The target is a Knr4/Smi1-like domain-containing protein from Enterococcus.

Target sequence: MSSKIIWNFSKGTLTGQEISYAENTLGIKYPQDYIEVVSKYNGGFPEPDTFVINSREEMINNLINLKADINYNIFQIVEAVSDRLVSGIIPFGRDAGGNLICFDYRSSQNPTIVFWDHEIAGGGDLEEAITPICETFTDFLNMLHEASEE

Starting binder sequence: SQEEINRGIHALAKLFVRAVKYAEEHGKVSEEAKASIQEYADLLLELLDSVLTAEQIRLIREMIDLIKSNKFLKKVIPEKKIKELEEALKKYEQ

Every structure and effect described here is computed by modelling the complex, and none is measured.

## Design 1: E39H

What does E39H, in the binder's second helix, do to the starting design?

Prediction: Binding is stronger, and this becomes the running best. The glutamate forms salt bridges with target K11 and R94. Histidine gives those up, still rests against target F45 and Y72, and adds a backbone hydrogen bond to Y72, while binder E46 takes over pairing with K11. A small polar ring may suit these aromatic neighbours better than an acid does.

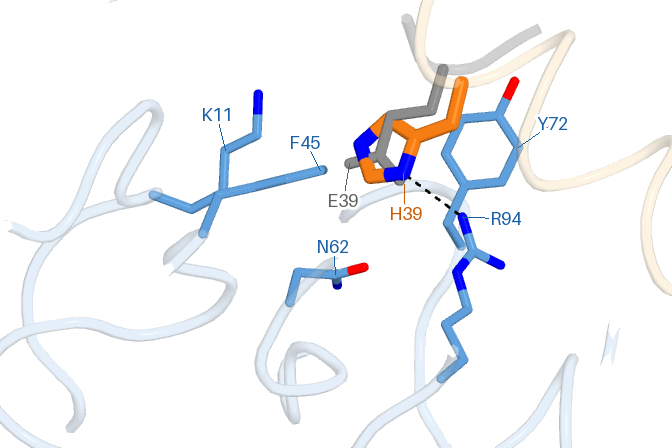
E39H is shown with target K11, F45, Y72 and R94, the old side chain gray, the new one orange and the target's residues blue. These views use one predicted model apiece and draw its polar contacts as dashes; some don't hold up in repeat predictions, and the text doesn't count them.

## Design 2: A35S and H39F

What happens when helix 2 takes both A35S and H39F?

Prediction: Computed binding goes down sharply, so neither is kept. S35 hydrogen-bonds to target R94, which alanine only grazes, and F39 retains the histidine's contacts while also reaching target K11. Binder E32 loses a hydrogen bond to target H118, but the contacts hardly explain so large a drop.

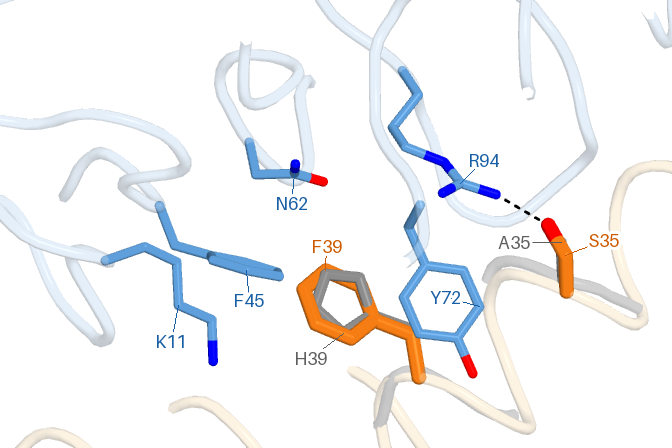
H39F and A35S are shown with target K11, F45, Y72 and R94.

## Design 3: A35Q and Q38L

How do A35Q and Q38L, a helical turn apart, fare together?

Prediction: The pair is predicted to boost binding and joins the running best. Position 35 still only brushes target Y72 and R94, and position 38 keeps its backbone hydrogen bond to Y72. Binder S30 replaces E32 as hydrogen-bond partner of target H118. These small shifts offer no clear cause, and neither mutation can be credited alone.

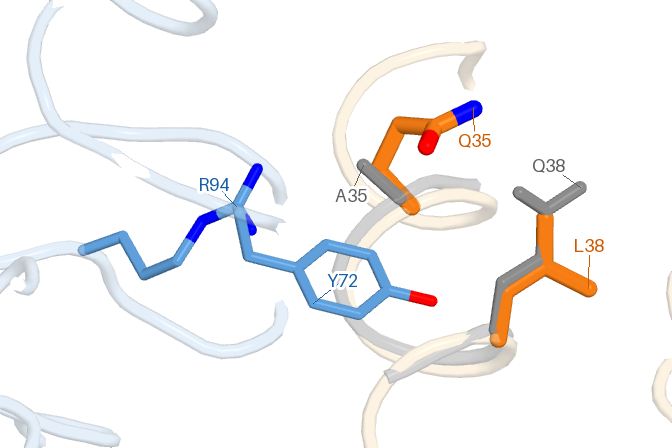
A35Q and Q38L are shown with target Y72 and R94.

## Design 4: L43W

What follows from L43W, further along helix 2?

Prediction: Binding is far weaker, and leucine stays. L43 nestles against target F9 and F45, whereas with tryptophan the binder cannot be placed reliably at all. The double ring is probably too bulky for this spot.

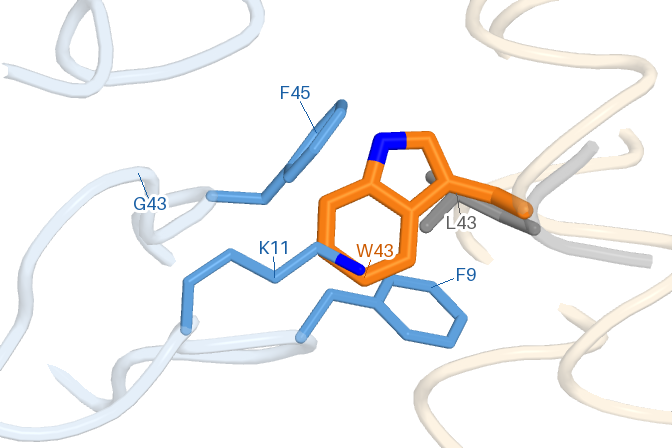
L43W is shown with target F9, K11, G43 and F45.

## Design 5: R18F and S36E

What if R18F in helix 1 accompanies S36E in helix 2?

Prediction: Computed binding falls steeply, and both are dropped. F18 lies against target M59 and A96 but forfeits the arginine's salt bridges to target D49 and E150. E36 gains a salt bridge to target R94 while losing the serine's hydrogen bond to the target D95 backbone. Either loss could be responsible.

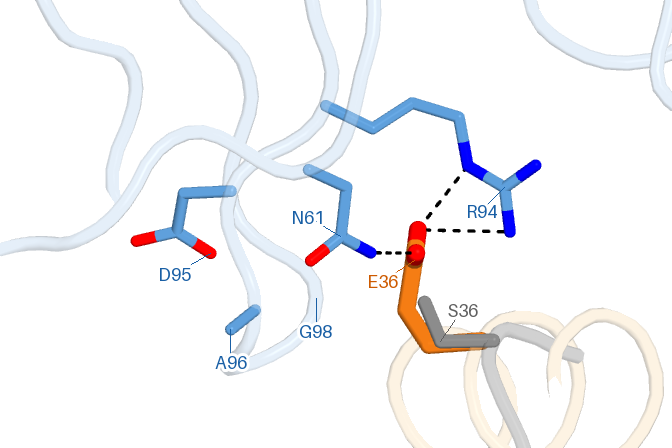
S36E is shown with target N61, R94, D95, A96 and G98.

## Design 6: A11L

How does the binder respond to A11L in helix 1?

Prediction: Computed binding goes up, and L11 enters the running best. Alanine scarcely reaches target N8 and F9, while leucine presses against both and against target F45. The longer nonpolar side chain seems to fill empty space beside the two rings, outweighing a lost hydrogen bond from binder S36 to target N61.

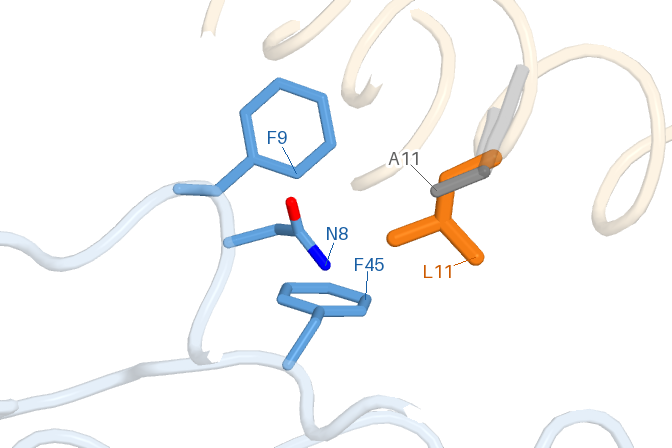
A11L is shown with target N8, F9 and F45.

## Design 7: L11H and H39Y

What comes of a mutation in each of these helices, L11H and H39Y?

Prediction: Binding is weaker, so the running best stands. H11 touches target F45 but no longer N8 or F9. Y39 adds contact with target K11 and loses the backbone hydrogen bond to target Y72. Poorer nonpolar packing at 11 is a plausible cause, though the tyrosine may contribute.

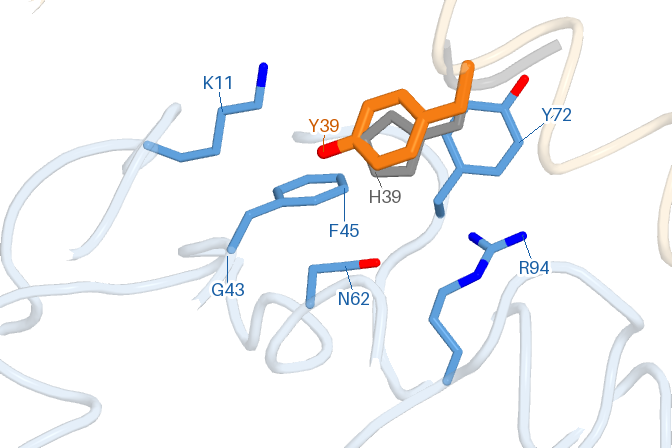
H39Y is shown with target K11, F45, Y72 and R94.

## Design 8: R7M and E32Q

What is the effect of R7M and E32Q, early in helices 1 and 2?

Prediction: They are expected to diminish binding greatly and are discarded. Methionine still meets target I6 but lacks the arginine's hydrogen bond to target N8. Glutamine loses the salt bridge to target R84 and the contact with target H118. One or both charged side chains probably help anchor the binder.

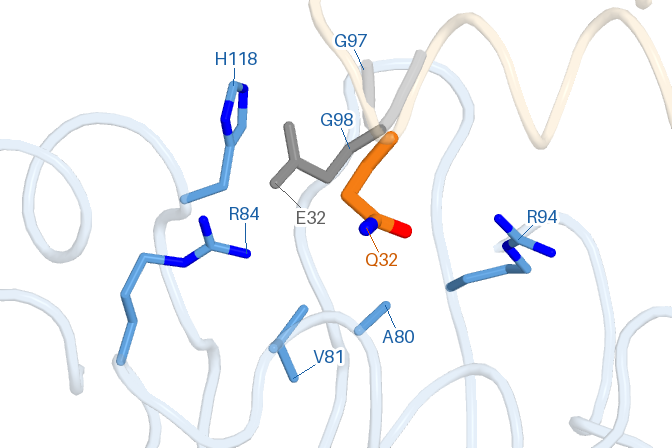
E32Q is shown with target V81, R84, G98 and H118.

## Design 9: L12T

Where does L12T, in helix 1, leave the binder?

Prediction: Binding is about the same, and L12 is retained. Leucine leans on target F9, which the shorter threonine hardly reaches. That contact appears dispensable, perhaps because binder L11, L43 and L47 also cover the ring.

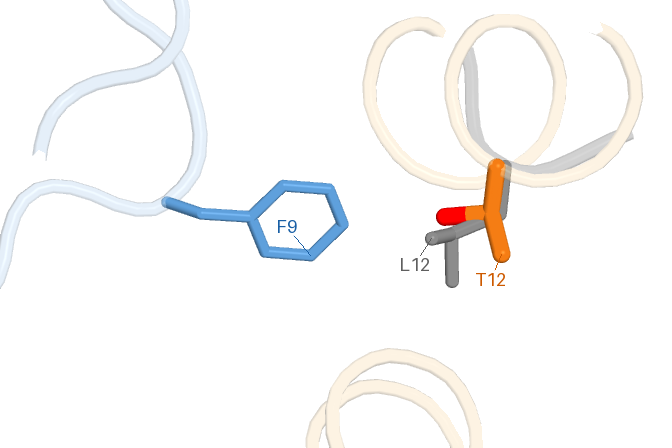
L12T is shown with target F9.

## Design 10: L38Q and H39E

What if L38Q and H39E restore two starting residues in helix 2?

Prediction: Computed binding goes down, so L38 and H39 remain. E39 recovers its salt bridges to target K11 and R94, but both positions lose their backbone hydrogen bonds to target Y72. As in design 1, those salt bridges bring no net advantage, though here two mutations share the result.

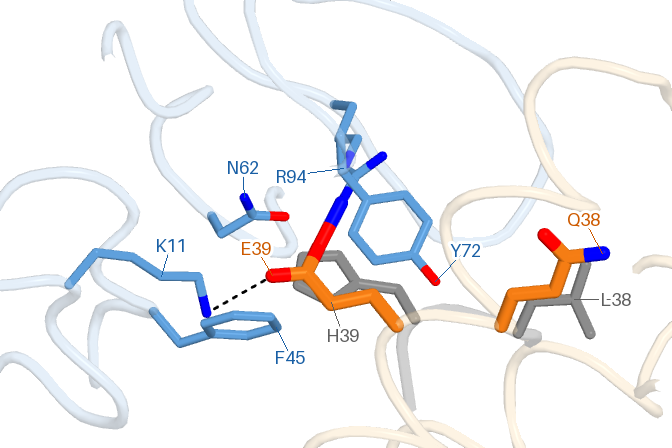
H39E and L38Q are shown with target K11, F45, Y72 and R94.

## Design 11: V51P and K80E

What do V51P, in a loop, and K80E, in helix 5, bring?

Prediction: Binding is essentially unchanged, and neither is adopted. Neither position has a lasting contact with the target before or after, which probably explains why a proline and a charge reversal are tolerated.

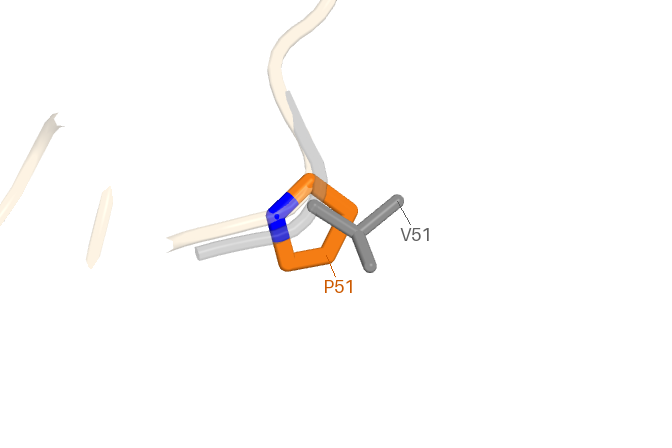
V51P is shown, with no target residue near enough to draw.

## Design 12: S36D

How does S36D fare as a lone mutation in helix 2?

Prediction: Aspartate is predicted to diminish binding, so serine stays. S36 hydrogen-bonds to the backbone of target D95 and touches target A96. D36 instead bonds to target R94 and the target G98 backbone, but brings its negative charge close to D95. Repulsion and the lost serine contacts may outweigh the new salt bridge.

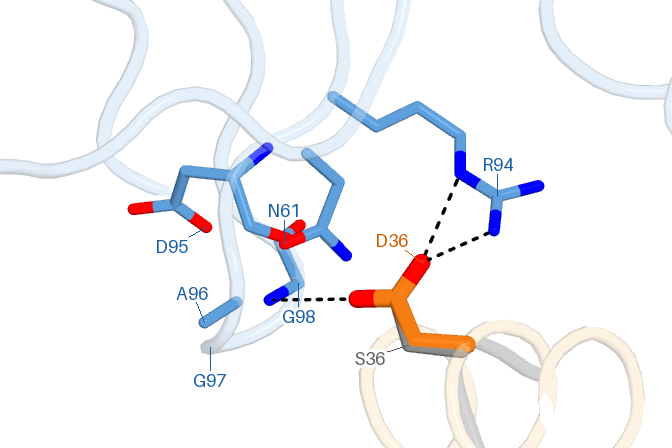
S36D is shown with target R94, D95, A96 and G98.

## Design 13: H39T and L43M

What results from H39T and L43M, on the same face of helix 2?

Prediction: Binding is much weaker, and the running best holds. Methionine preserves the leucine's contacts with target F9 and F45, while threonine loses F45 and barely reaches target Y72. That points toward the missing ring at 39, although neither mutation is tested alone.

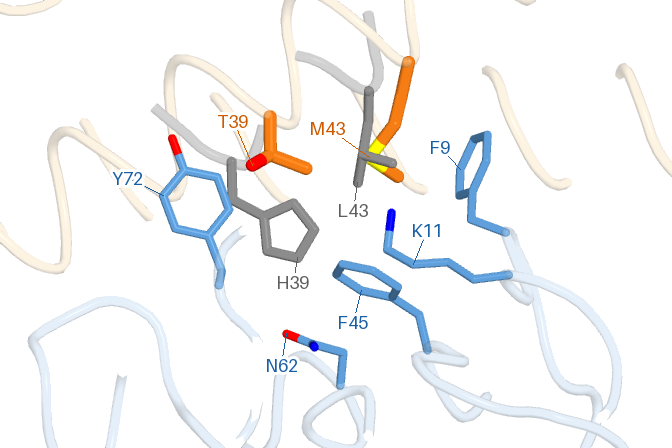
L43M and H39T are shown with target F9, K11, F45 and Y72.

## Design 14: Y92F

What does Y92F do in helix 5?

Prediction: Computed binding holds level, and tyrosine is kept. Neither ring makes steady contact with the target, so the hydroxyl seems to have no role at the interface.

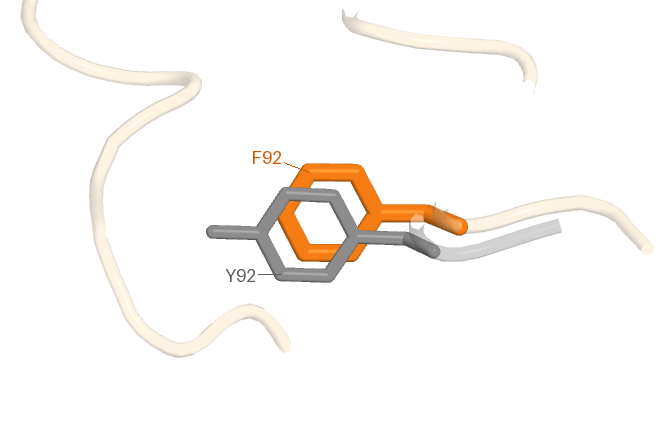
Y92F is shown, with no target residue close enough to appear.

## Design 15: R7W and D42L

How does the design take R7W in helix 1 with D42L in helix 2?

Prediction: Computed binding drops a long way, and both are set aside. Tryptophan keeps the contact with target I6 but not the hydrogen bond to target N8. Leucine cannot make the aspartate's hydrogen bond to target Y72 and only skims that residue. Nonpolar bulk seems a poor substitute at one or both sites.

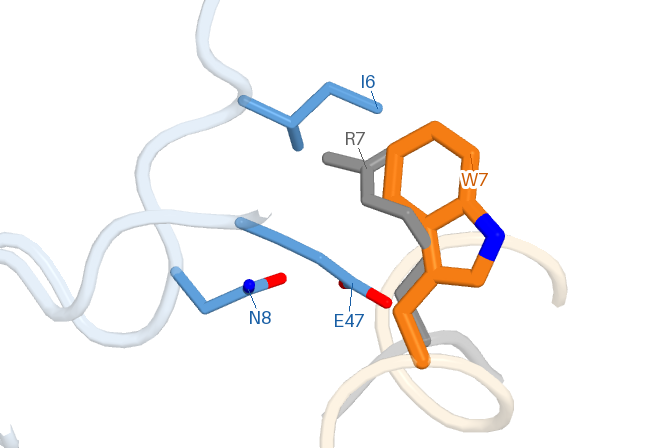
R7W is shown with target I6, N8 and E47.

## Design 16: Y40L and F72Y

What happens with Y40L in helix 2 and F72Y in the binder's helix 4?

Prediction: Binding is stronger, and both are carried forward. L40 gives up the tyrosine's hydrogen bond to target N61, while binder position 72 has no steady target contact either way. Binder L11, L15 and H26 newly touch target E47, N61 and E119, respectively. The smaller residue at 40 may let helix 1 settle closer, but its effect is not isolated.

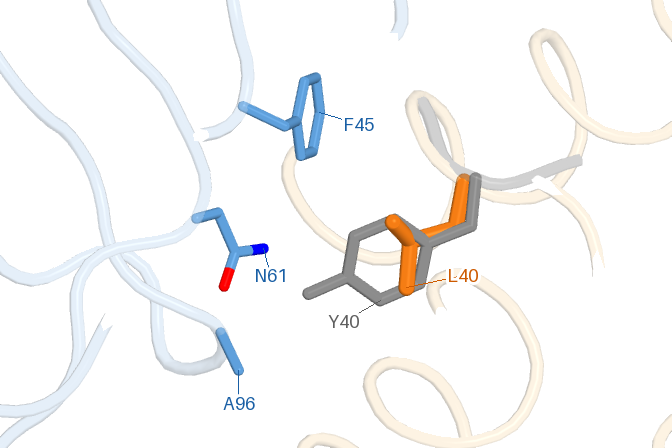
Y40L is shown with target F45, N61 and A96.

## What this target wants

Design 16 is the overall best, carrying A11L, A35Q, Q38L, E39H, Y40L and F72Y. Its interface is modelled with confidence, and its predicted binding is far stronger than that of the starting design.

Final binder sequence: SQEEINRGIHLLAKLFVRAVKYAEEHGKVSEEAKQSILHLADLLLELLDSVLTAEQIRLIREMIDLIKSNKYLKKVIPEKKIKELEEALKKYEQ

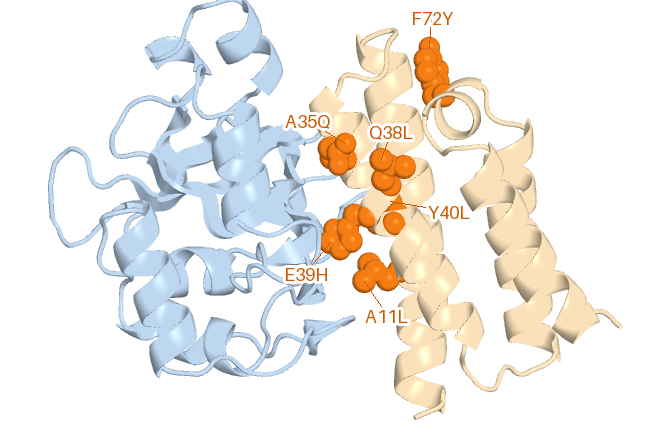
The final complex is shown with the target pale blue, the binder pale orange and the side chains that differ from the start as orange spheres.

The predictions favor covering target F9 and F45 with medium-sized nonpolar side chains. Binder L11 and L43 meet both rings, supported by L15 and L47, while position 12 tolerates threonine. At 39, beside target F45 and Y72, they favor histidine, and at 36 a small, neutral serine that bonds to the target D95 backbone.

Around this core, they favor keeping the binder's polar partners: R7 near target I6 and N8, R18 with target D49 and E150, E32 with target R84, and D42 with target Y72. This evidence is less direct, because each was changed only alongside another mutation.

They argue against tryptophan at 43, an acid at 36, and assuming that an extra salt bridge must help. Mutations away from the interface, at 51, 80 and 92, make little predicted difference.